The target is a thioesterase domain-containing protein from Gammaproteobacteria, possibly just one domain of the full protein. Its binding site spans an N-terminal helix and the loop after it, a central helix with its adjoining loop, and a helix near the C-terminus.

Target sequence: MALDLEELHRFVNTVLKANDGDHFTTLGIRSEYVELHRVGMSMPYSDALIGDPDTGVIHGGAITALLDSCCGFAAATALDDLAMVPTIDLRIDYMRAATPSLTVYADAEVYRVSESVIFTRAIAHHGDAGQAIAAAVGNFFRMELALFTDMRREFRAAQKLKQSGQKSRGSDNE

Starting design, a 63-residue, three-helix minibinder: MTALEEVRDLIENGDLTPEEREVAEAIADMLAYYRSEGRPAPPSIMRFAILLLARLSAKRKNN

The two are predicted to dock like this:
Amino acid sequence: MALDLEELHRFVNTVLKANDGDHFTTLGIRSEYVELHRVGMSMPYSDALIGDPDTGVIHGGAITALLDSCCGFAAATALDDLAMVPTIDLRIDYMRAATPSLTVYADAEVYRVSESVIFTRAIAHHGDAGQAIAAAVGNFFRMELALFTDMRREFRAAQKLKQSGQKSRGSDNE
Amino acid sequence: MTALEEVRDLIENGDLTPEEREVAEAIADMLAYYRSEGRPAPPSIMRFAILLLARLSAKRKNN
């Protein structure tokens, strides 16, 4: 089942419009384009992002989240099949503060694919890639569905153990 | 619609194989767990949910 890049672009933006307190909806992150091995995203300026109210400078955690998302979806475009792509490592060089009132753009690309790891790099900027405000390198593990099945089994076992602990106070000791 | 609502809609209304349904239900369970705990879903779980939706919508278009 091939990944439909137009649908990925659409679903990123659909989920971002939901107001559920999620990471994407809180930051206002949007997909600008999705291509094989390349993803562009944006984070429009809003008062919710302000880290320093005196200057209007947005907090660095928002830039981190934008770059992780952009790199992660770029890595996802390199998948042959449905798989999870958890972040192994994300290293960011913050070169300058984002300018208040301006949208932050991110462009990420896959530059290497190995058997288990997808390697990406990205920049954040205000519309001019030659004037980057941050640069990132991100590495993602390709977690196949077999590992997801194991993870689900352990998730269910942990919930059962939690319920048994509550129950055992009253009955299992007899 | 939230990611959880989108995945649940796919489970109810989508043309899923048994394997696809199992994965979709597992993701819905995980998203519901984080919501019940008052925690945002980890980015890797959210990315996977969105990838699932994108792939299974492409399946519908191919019919």
């Amino acid at each position: 089942m091939a990944l439909d890049l137009e649908e990925l672009h659409r679903f990123v933006n659909t989920v971002l419009k939901a107001n559920d307190g999620d990471h994407f909806t809180t930051l206002g992150i949007r997909s600008e384009y999705v291509e094989l091995h390349r993803v562009g995203m944006s984070m429009p300026y809003s008062d919710a992002l302000i880290g320093d109210p005196d200057t209007g400078v947005i907090h660095g955690g928002a830039i981190t989240a934008l770059l992780d998302s952009c790199c992660g979806f770029a890595a996802a475009t390199a998948l042959d099949d449905l798989a999870m792509v958890p972040t192994i490592d994300l290293r960011i060089d913050y070169m300058r503060a984002a300018t208040p009132s301006l949208t932050v753009y991110a462009d990420a690309e896959v530059y290497r694919v190995s058997e288990s790891v997808i390697f990406t790099r990205a920049i954040a900027h205000h519309g001019d890639a030659g004037q980057a405000i941050a640069a990132a390198v991100g590495n993602f593990f390709r977690m196949e569905l077999a590992l997801f099945t194991d993870m689900r089994r352990e998730f269910r076992a942990a919930q059962k153990l939690k319920q048994s602990g509550q129950k055992s106070r009253g009955s299992d000791n007899e | 619609m939230t990611a959880l609502e989108e995945v649940r809609d796919l489970i109810e209304n989508g043309d899923l194989t048994p394997e696809e349904r199992e994965v979709a239900e597992a993701i819905a369970d995980m998203l519901a767990y984080y919501r019940s705990e008052g925690r945002p879903a980890p980015p890797s779980i959210m990315r996977f949910a969105i990838l699932l939706l994108a792939r299974l919508s492409a399946k519908r278009k191919n019919n």

All structures and binding effects here were computed, not measured. Each candidate carried one or two swaps in the binder and was compared with the baseline, the best design up to that point.

When Y33F went into the binder, predicted affinity held. Both rings lay against target F155, and the phenylalanine also reached Q159, so the hydroxyl on this second-helix residue appeared dispensable.

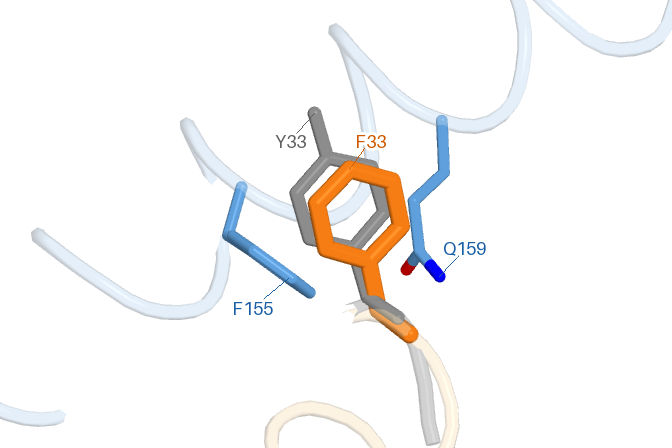
Y33F beside target F155 and Q159, with the old side chain gray, the new one orange and target residues blue. Dashes in these pictures mark polar contacts in a single prediction; a bond that most other predictions lack is treated as absent in the text.

With L52W and L53Y made together in the third helix, modelled binding stayed put. Position 52 kept its contact with target L82, while position 53 kept target F11 and added V15. Larger rings seemed to fit without adding anything useful.

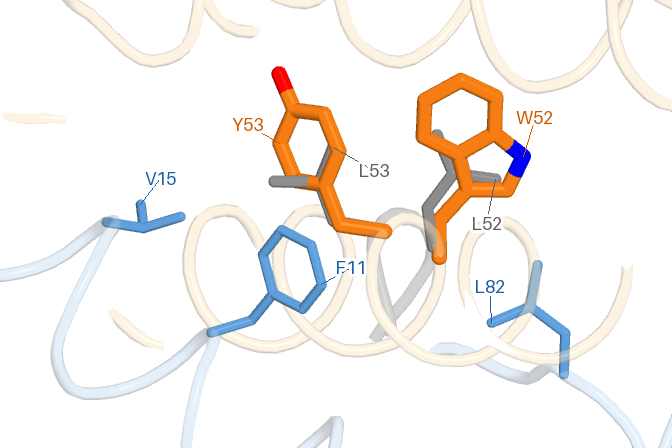
L52W and L53Y with target F11, V15 and L82.

Against the target, Y33Q plus R47W made for a far worse predicted binder. Q33 still touched target F155, but the third helix changed a lot. R47 had formed a salt bridge with target D68 and hydrogen bonds to T87 and the V85 backbone. Tryptophan gave these up for contacts including target V12, F24, M41 and S69. Losing that charged anchor was the likely cause, although neither swap was tested alone.

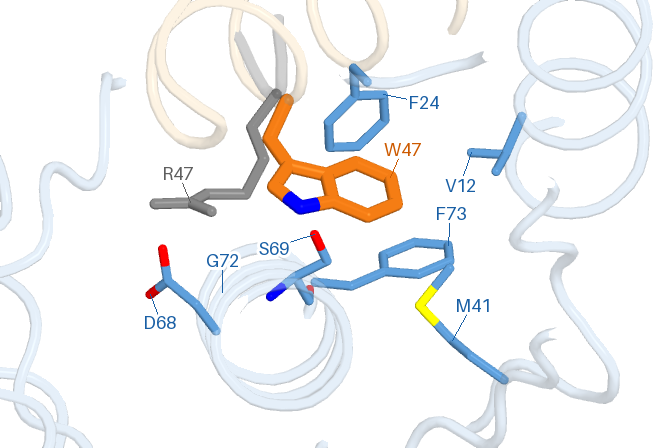
R47W among target V12, F24, M41, D68, S69, G72 and F73.

With E6R present, the binder's computed grip was about the same. The first-helix glutamate had rested against target F11, whereas arginine only grazed T14 and V15. Tolerating a charge reversal suggested a peripheral position.

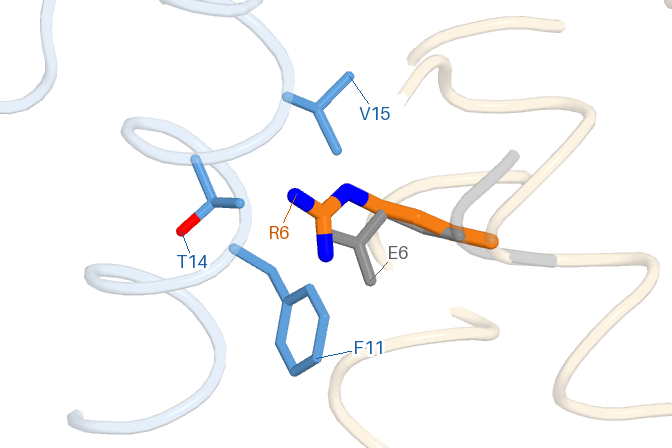
E6R near target F11, T14 and V15.

In this binder, R55L with K59F reduced predicted binding. Near the end of the third helix, R55 had hydrogen-bonded to the backbone of target M1, L79 and D81. Leucine cannot do that with its side chain and had only nonpolar contacts with M1 and L82. F59 also lost the lysine's contact with target M1, so either swap could have contributed.

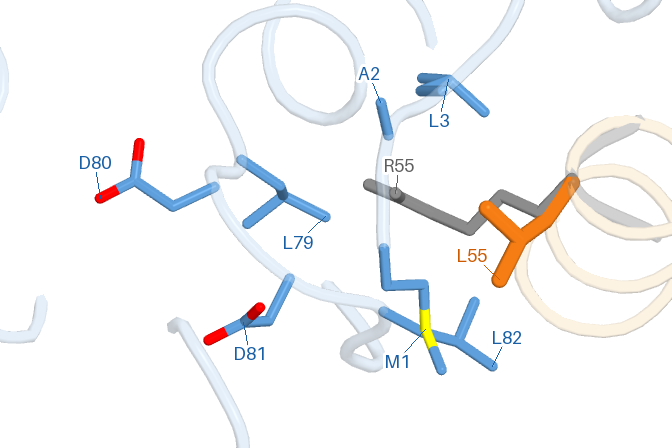
R55L with target M1 to L3 and L79 to L82.

The M46K candidate came out better in the predictions and became the baseline. Early in the third helix, methionine had leaned on target F24. Lysine instead formed salt bridges with target D20 and D22 and hydrogen bonds to the backbone of L16 and A18. A loop offering acids and backbone carbonyls is a natural home for a positive amine, which probably explained the gain.

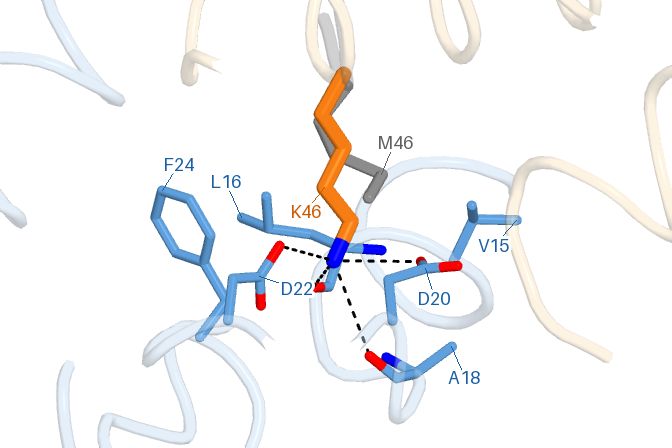
M46K with target V15, L16, A18, D20, D22 and F24.

When M30I was introduced, predicted affinity fell. From the second helix, M30 had touched target F148, M151 and F155, but isoleucine reached only F155. A shorter, branched side chain apparently could not span this hydrophobic patch.

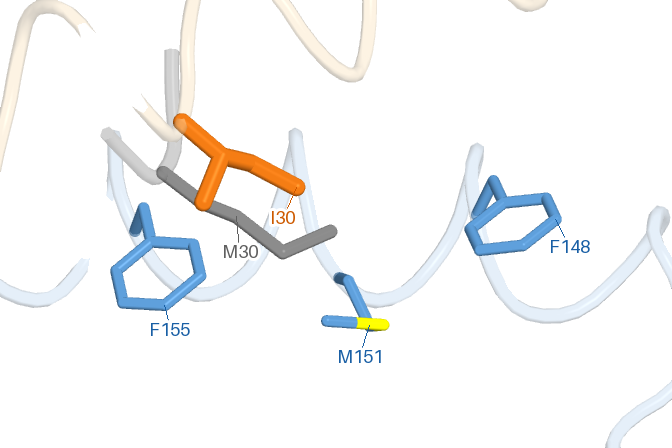
M30I facing target F148, M151 and F155.

On making A26G, modelled binding stayed level. The alanine, a turn before M30, had contacted target R152, and glycine merely brushed R152 and F148. The methyl group seemed to contribute little.

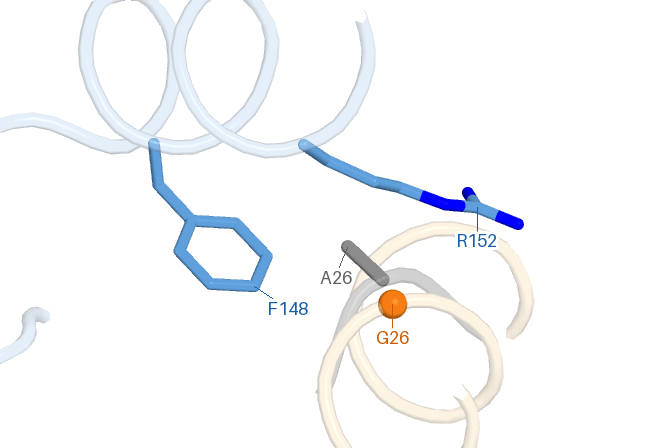
A26G near target F148 and R152.

S44R together with R55K made for a worse binder by prediction. R44, near the start of the third helix, kept target P86 and added M84. K55 formed a salt bridge with target D81 but lost the arginine's backbone hydrogen bonds to M1 and D81. Positive charge alone may not replace arginine's multiple donors, though S44R could also have been responsible.

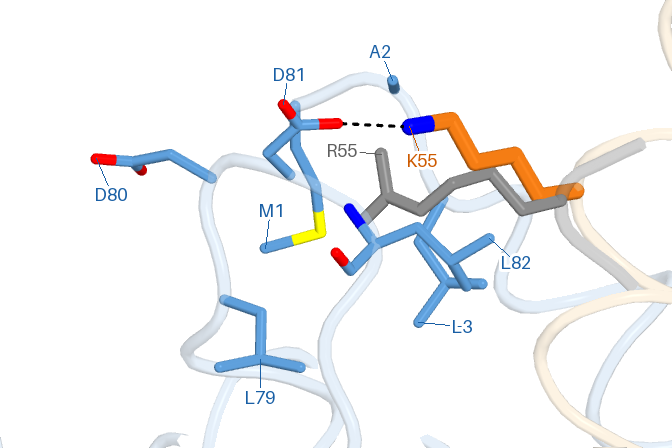
R55K with target M1 to L3 and L79 to L82.

With M30L in place, the computed hold on the target loosened. Leucine retained target F148 and F155 but missed M151. Isoleucine had lost that contact too, which pointed to methionine's length and flexibility as the useful properties.

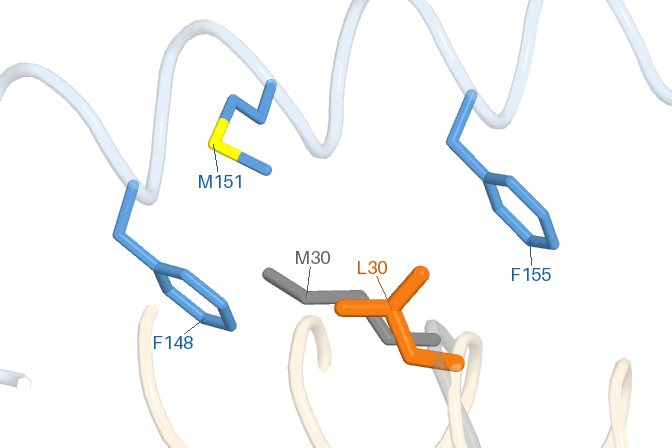
M30L facing target F148, M151 and F155.

A3Q, at the start of the first helix, reduced predicted binding. Alanine's backbone had hydrogen-bonded to target D20, while glutamine bonded to N19 instead and touched V15. Binder K46 also lost its hydrogen bond to target L16, so the larger residue may have disturbed the fit along that loop.

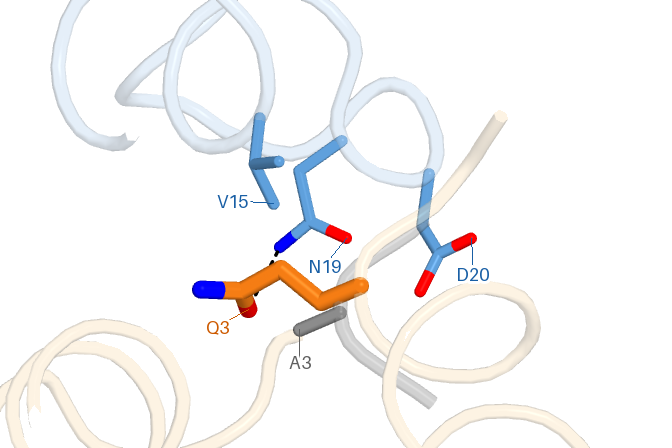
A3Q with target V15, N19 and D20.

The candidate combining V23A and L51F was predicted to be better, and both swaps entered the baseline. In the second helix, valine had touched target L82, whereas alanine only skimmed L82 and L145. In the third, F51 added target L79 and L82 to leucine's contacts with L3 and A76. Binder E19 and E22 also picked up target L145 and T149, so the second helix may have settled differently. This comparison could not separate the two swaps.

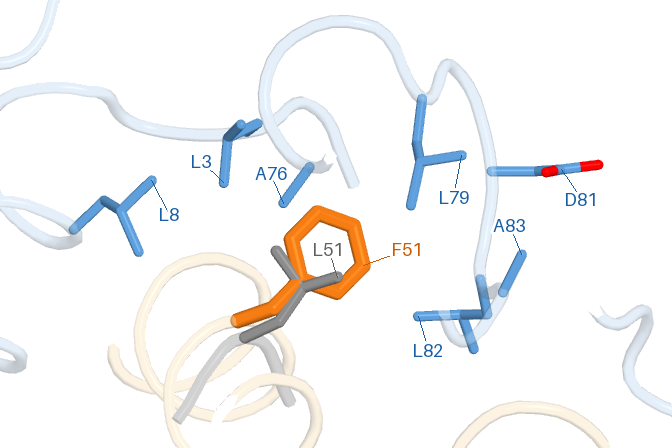
L51F among target L3, L8, A76, L79, D81, L82 and A83.

When L53N went in, predicted affinity dropped sharply. Asparagine still touched target F11, but binder A3 and K46 lost hydrogen bonds to the target's L16 to D20 stretch. Since tyrosine had been tolerated here alongside L52W, a small polar amide was probably a poor partner for F11, and it may also have weakened the helix.

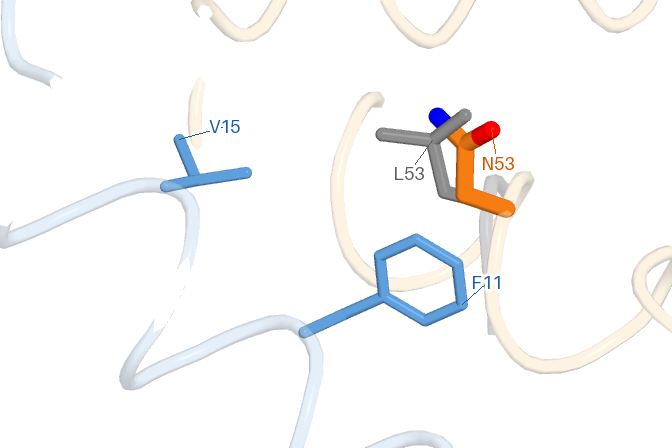
L53N beside target F11 and V15.

With Y34F made in the second helix, modelled binding did not move appreciably. Tyrosine had touched target F155, while phenylalanine found no consistent partner, and binder M30 slipped off F155 too. The contacts did not explain why this cost so little.

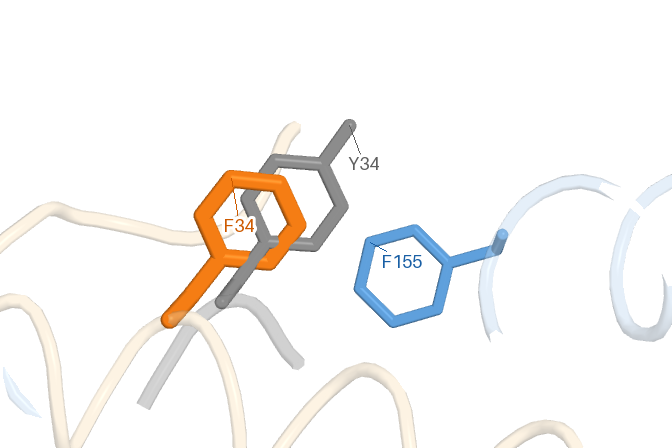
Y34F near target F155.

Y33F paired with A58G made for an essentially unchanged binder in the predictions. The ring at 33 again stayed on target F155, and neither residue at 58, late in the third helix, engaged the target consistently.

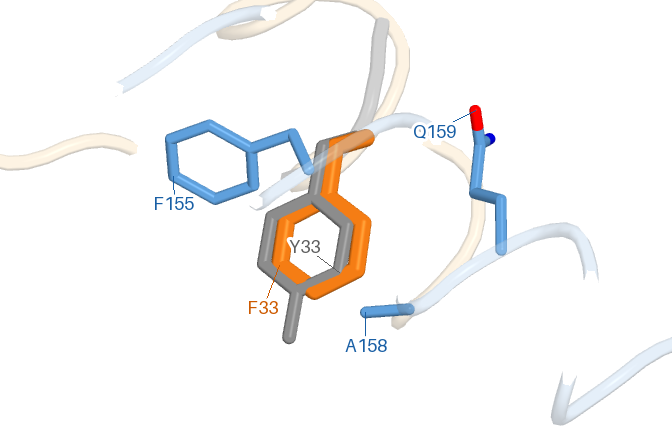
Y33F with target F155, A158 and Q159.

With E25R present, the computed grip held. The second-helix glutamate had formed a salt bridge with target R152, which the arginine hardly reached. That pairing was presumably worth little, as is common for solvent-exposed salt bridges.

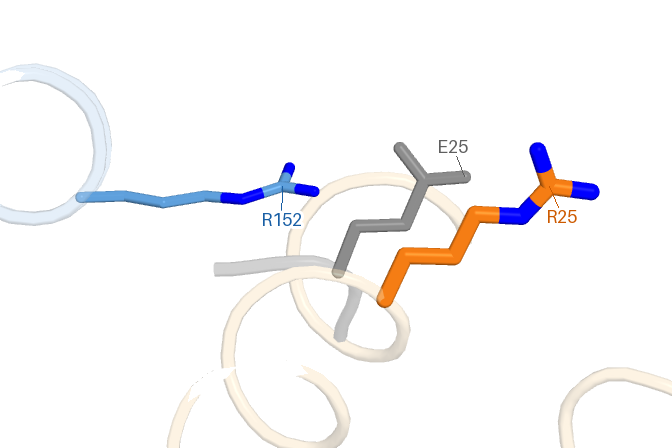
E25R near target R152.

F51L did not noticeably alter predicted binding, so the baseline kept F51. The restored leucine touched target L8 and A76 instead of L3, A76, L79 and L82, while binder F48 regained L82. Either hydrophobic residue seemed adequate, which suggested that the earlier joint gain owed more to V23A than to the ring.

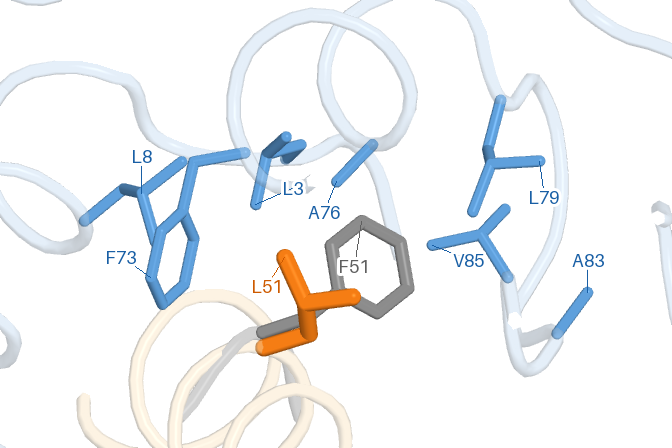
F51L among target L3, L8, F73, A76, L79, A83 and V85.

The best design overall carried V23A, M46K and L51F. It was predicted to bind far better than the start, with a confidently modelled interface.

Final sequence: MTALEEVRDLIENGDLTPEEREAAEAIADMLAYYRSEGRPAPPSIKRFAIFLLARLSAKRKNN

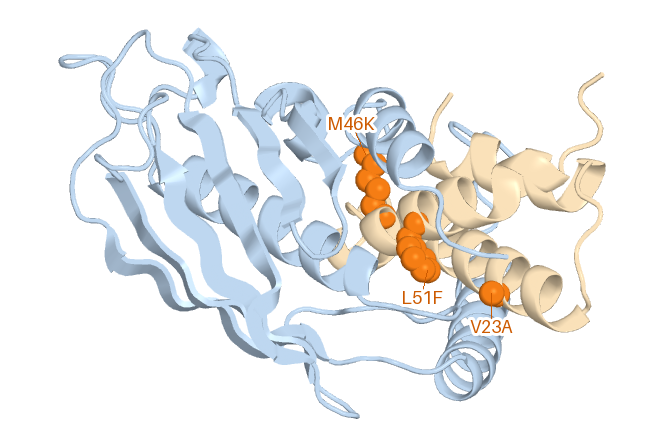
The whole final complex, with the target pale blue, the binder pale orange and side chains that differ from the start as orange spheres.

For this target, the predictions favored a third helix combining hydrophobic contacts with well-placed positive side chains. The clearest preference was lysine at binder position 46, facing target D20, D22 and the nearby backbone. Arginine also looked worth keeping at 47, against target D68, and at 55, as a donor to the target backbone, though both were only replaced in double swaps. Position 51 accepted leucine or phenylalanine, and 53 needed a large hydrophobic or aromatic residue against target F11. Binder F48 and I50 sat in the same nonpolar interface but were never varied.

Outside that helix, the predictions favored methionine at 30, across target F148, M151 and F155, alanine at 3 and, less certainly, alanine at 23. Positions 6, 25, 26, 33, 34 and 58 tolerated the swaps tried. The changes to avoid were isoleucine or leucine at 30, glutamine at 3, asparagine at 53 and, probably, giving up either arginine.